A phenylalanine on one helix of ribosome-binding factor A, the target, marks this site, with three binder side chains gathered against its ring. The binder is a helical minibinder of 70 residues. Every structure here is a prediction, and every gain or loss in binding is computed from it rather than measured.

Target sequence: MAGIRQERLAALLQKEIGSLLQQESSLRFGGHFITVTTVRLTPDLSLARVYLSFMPIASVGKPEEGLALVQAEGFFIRKKLAGKVGKHLRKMPELRFFLDDSLDHYEEIDGLLKGS

Starting binder: SQEEVIERIMERQRPIFRKATEEELEHKRRDLEQALEIMAEGGDDGPEQERILSLLLELVNEVLEEKRRQ

Each mutant carries one binder change and is compared with the reference, the best design so far.

## Arginine 8

R8→N, in helix 1, is predicted to be tolerated, and the starting design remains the reference. Arginine forms salt bridges with target E64 and E65 but lies near the like-charged K62. Asparagine packs against E65 and hydrogen-bonds to it, so lost attraction and relieved repulsion may roughly cancel.

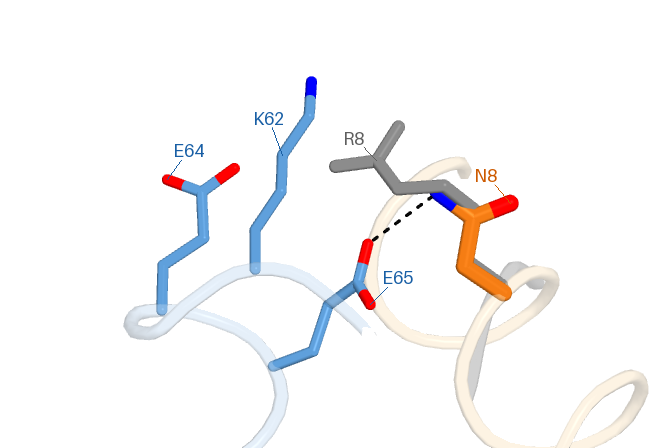
R8→N beside target K62, E64 and E65, with the old side chain gray, the new one orange and target residues blue. These views use one predicted model apiece and draw its polar contacts as dashes; some don't hold up in repeat predictions, and the text doesn't count them.

## Isoleucine 16

I16→L leaves the modelled interface about as good as before. Isoleucine reaches from helix 1 to target L27 and G30, while leucine meets only G30, suggesting that this particular L27 contact is dispensable.

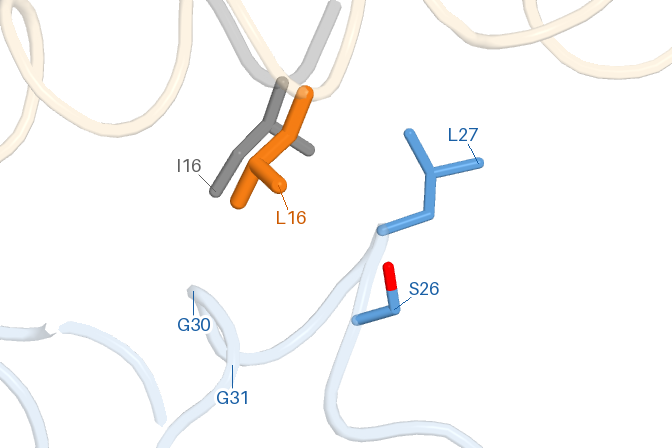
I16→L near target L27 and G30.

## Glutamine 34

Q34→D, in helix 2, is computed to be neutral. Glutamine lies against target F75 and hydrogen-bonds to K79. The shorter aspartate only grazes K79, though its opposite charge may offer some compensation.

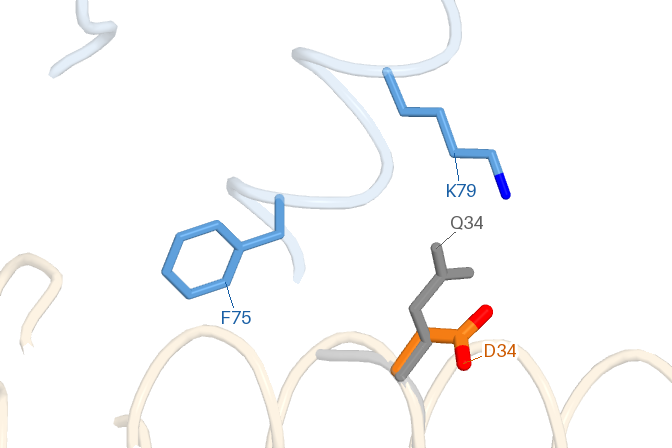
Q34→D with target F75 and K79.

## Valine 5

With V5→I, the binder is about as likely to bind, by the model. Both side chains rest against target E64 and E65 from helix 1, and the extra carbon finds no new partner.

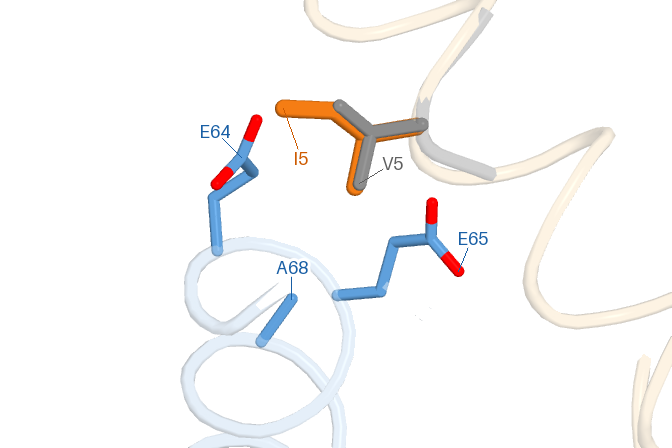
V5→I near target E64, E65 and A68.

## Alanine 35

A35→M is predicted to be tolerated, without displacing the reference. This helix 2 alanine sits against target F75. Methionine keeps that contact and extends to target E73, for no evident benefit.

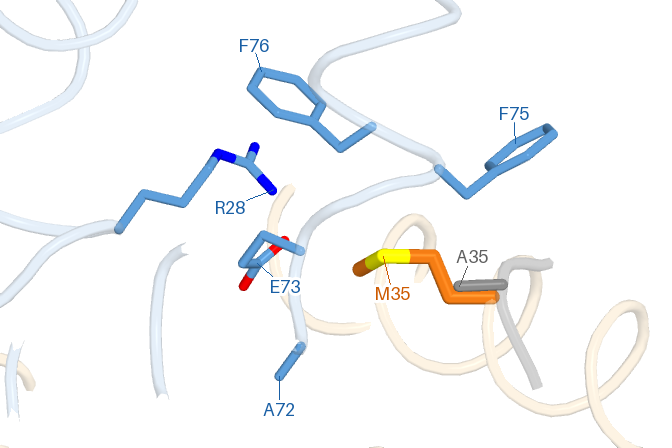
A35→M among target E73, F75 and F76.

## Alanine 35 again

A35→S is predicted to be advantageous and becomes the reference. Serine touches target F75 as alanine does, but its neighbours' contacts change. Binder K28, D31 and M39 gain packing against target R28, F76 and F75 respectively, while binder Q34 leaves F75. A small polar side chain perhaps lets helix 2 settle better than alanine or methionine allows.

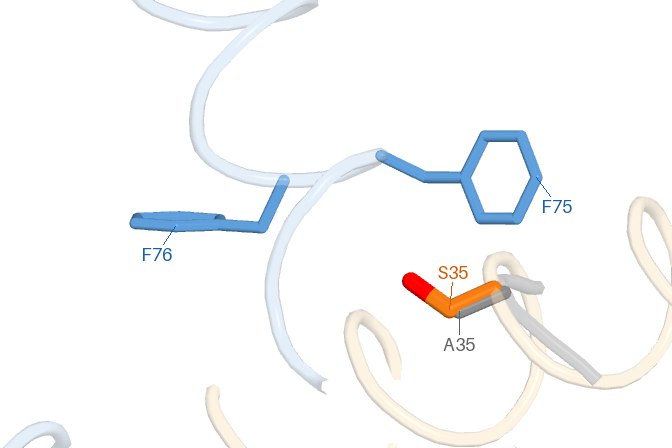
A35→S beside target F75 and F76.

## Methionine 39

M39→L makes little computed difference and is not kept. Either hydrophobic residue reaches target F75 from helix 2. Packing between binder K28 and target R28 disappears, as does that between binder Q49 and target Q71, at no apparent cost.

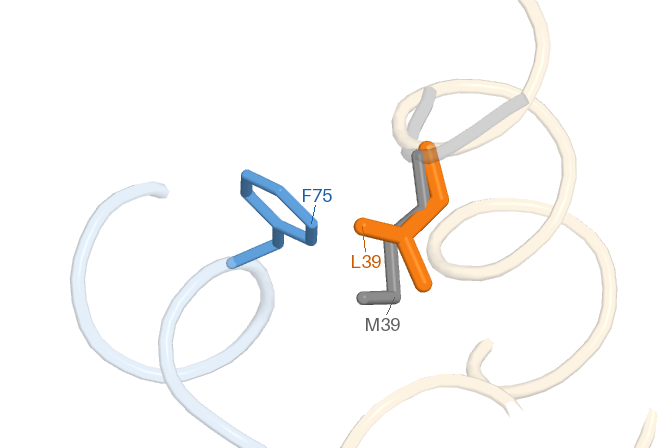
M39→L beside target F75.

## Alanine 20

A20→F, in a binder loop, is predicted to be tolerated but brings no gain. Alanine only brushes target L27, whereas the ring lies against L27 and R28. The binder also adopts a different pose, so these contacts are not simply added to the old interface.

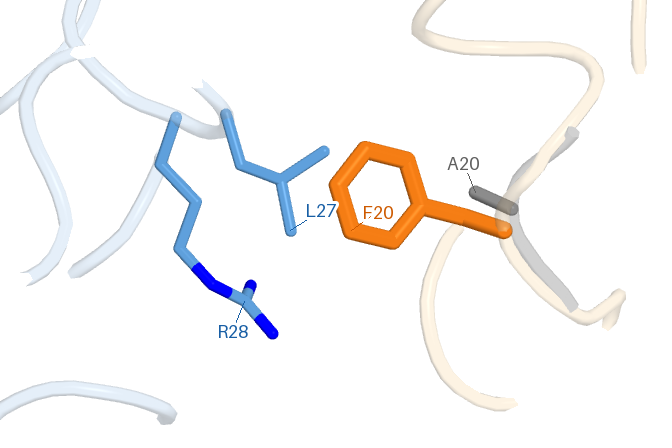
A20→F near target L27 and R28, with the old binder laid onto the new pose.

## Glycine 46

G46→N is computed to be neutral. Neither residue makes a lasting contact with the target from this loop, which fits the result.

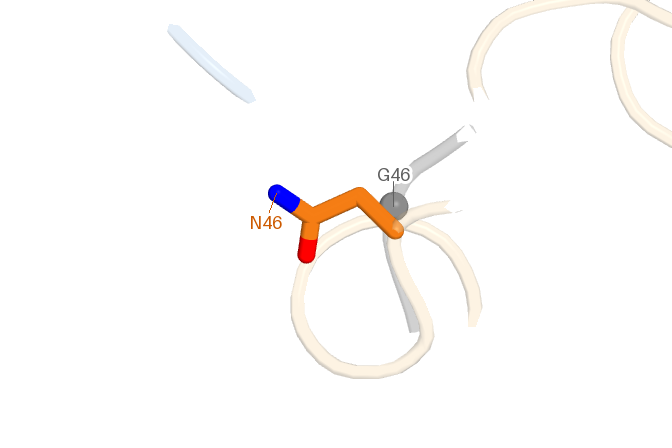
G46→N, with no target residue close enough to draw.

## Aspartate 45

The modelled interface holds level with D45→Q. Both loop residues merely skim target F75, so the charge here seems to matter little. Binder K28 again loses its packing against target R28, and the reference stands.

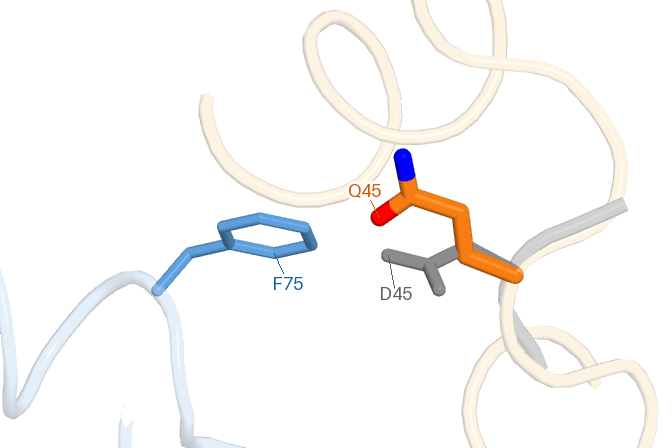
D45→Q near target F75.

## Glutamine 13

Q13→W is predicted to be severely damaging. Glutamine hydrogen-bonds from helix 1 to the backbone of target L27 and G30. The mutant cannot be placed reliably, so its contacts are unknown, but a bulky indole probably cannot reproduce the amide's bonds in the same space.

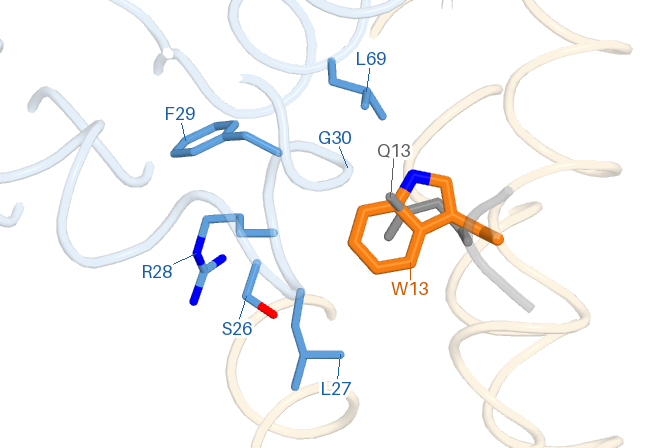
Q13→W among target L27, G30 and L69.

## Alanine 20 again

A20→L is computed to be unfavorable. The pose changes, and alanine's faint touch on target L27 gives way to no consistent contact. Phenylalanine also moves the binder but finds packing in return, which may be what leucine lacks.

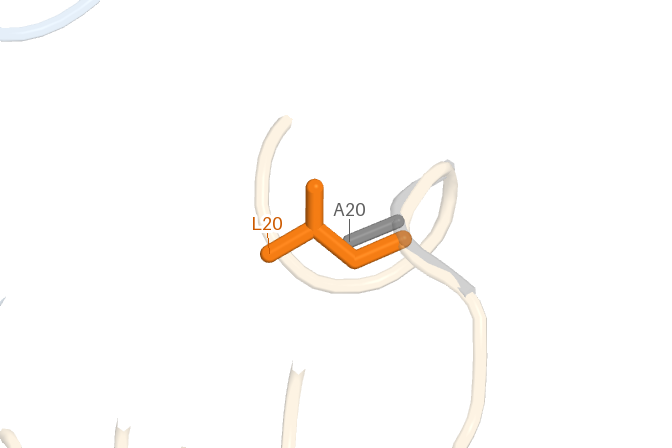
A20→L, with the old binder laid onto the new pose and no target residue near enough to draw.

## Lysine 28

With K28→L the modelled interface improves, and this mutant, which retains S35, becomes the reference. The helix 2 lysine forms a salt bridge with target E73 but presses against the positive R28. Leucine gives up the bridge and packs against target L27 and R28, while binder R12 loses contact with target V60. Removing repulsion and adding nonpolar packing plausibly outweigh these losses.

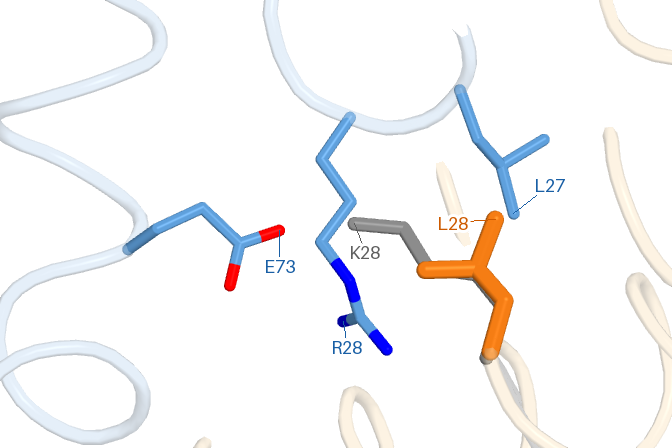
K28→L with target L27, R28 and E73.

## Glutamate 24

E24→F makes the design far less likely to bind, by the model. Glutamate, in helix 2, scarcely reaches target L27, and the mutant has no dependable placement. So slight a contact does not explain so large a loss.

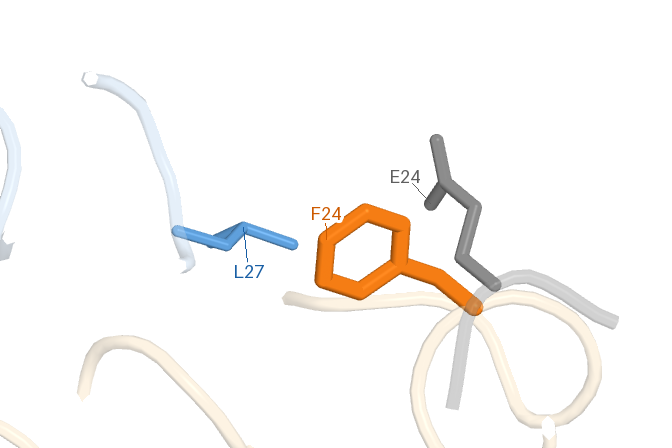
E24→F near target L27.

## Isoleucine 38

I38→Y is predicted to be tolerated and is not carried forward. Tyrosine takes over isoleucine's contact from helix 2 to target F75. Binder M39 loses F75 while binder R12 regains target V60, apparently an even exchange.

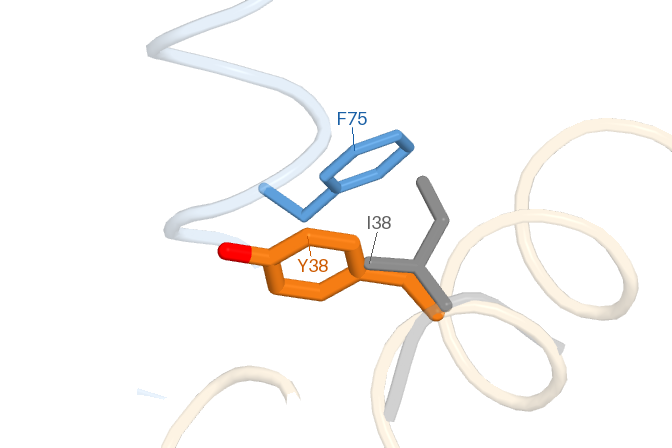
I38→Y beside target F75.

## Glutamine 13 again

With Q13→N the modelled interface deteriorates sharply. The hydrogen bonds to the backbone of target L27 and G30 vanish, leaving a glancing contact with target L69. The pose shifts, and binder D31 comes away from target F76. Asparagine has the same amide on a chain one carbon shorter, so both mutants here suggest that the site needs this group at glutamine's reach.

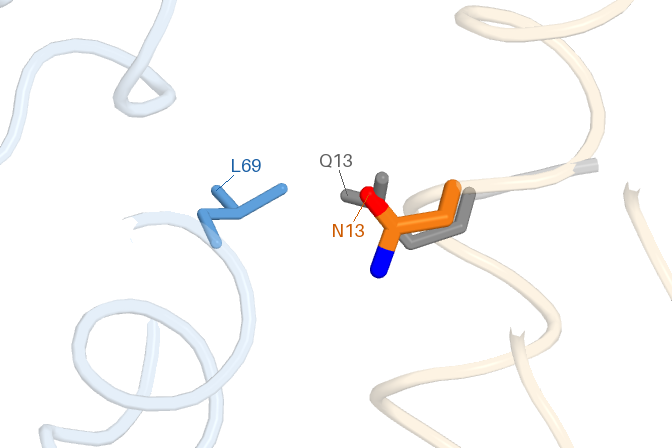
Q13→N near target L69, with the old binder laid onto the new pose.

## Aspartate 31

D31→N is computed to be strongly unfavorable. Aspartate, in helix 2, packs against target R28 and F76 and forms a salt bridge with R28. Asparagine keeps the F76 contact but holds R28 by a hydrogen bond alone. The two side chains are nearly the same shape, so the lost charge is the likely cause.

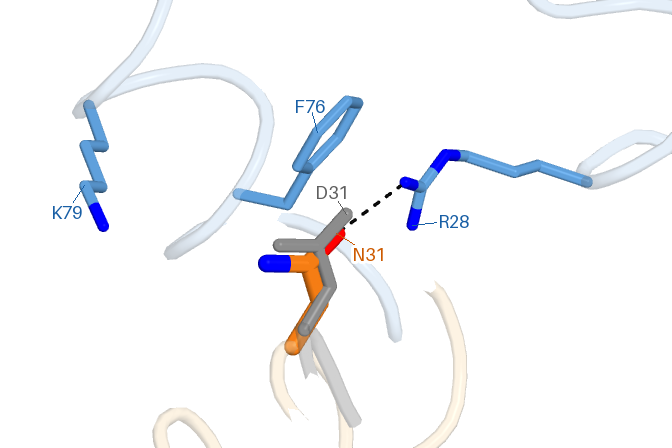
D31→N with target R28, F76 and K79.

## What the target wants

The best design overall carries A35→S and K28→L. Its interface is confidently predicted, and it is more likely to bind than the starting design, by the model.

Final binder: SQEEVIERIMERQRPIFRKATEEELEHLRRDLEQSLEIMAEGGDDGPEQERILSLLLELVNEVLEEKRRQ

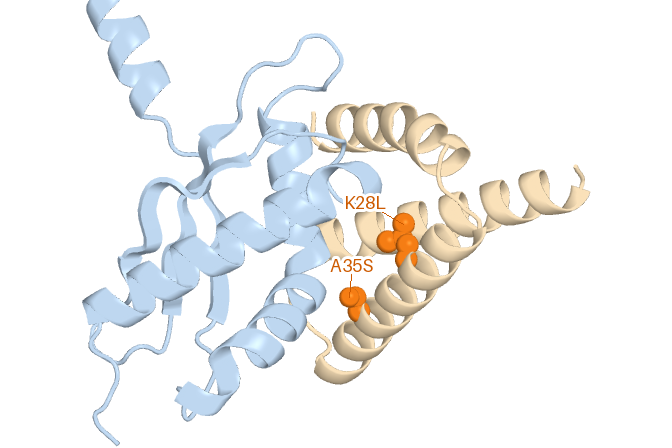
The final complex, with the target pale blue, the binder pale orange and the side chains from A35→S and K28→L as orange spheres.

Above all, the predictions favor two polar anchors on the binder: glutamine at 13, long enough to bond to the backbone of target L27 and G30, and negatively charged aspartate at 31, paired with target R28. Beside that arginine, they prefer leucine to lysine at binder position 28. Against target F75 they favor a small serine at 35, while accepting the alternatives tried at 34, 38 and 39.

Binder V5, R8, I9 and R12 surround target E65, with some latitude at 5 and 8. Binder Q49, I52 and L53 cover target A72 from helix 3, though no mutant tests them. Extra bulk at 5, 35 or 38 earns no predicted gain. The model argues against shortening or enlarging Q13, neutralizing D31 or restoring a positive charge at 28. It also disfavors leucine at 20 and phenylalanine at 24, even though the original residues there hardly meet the target.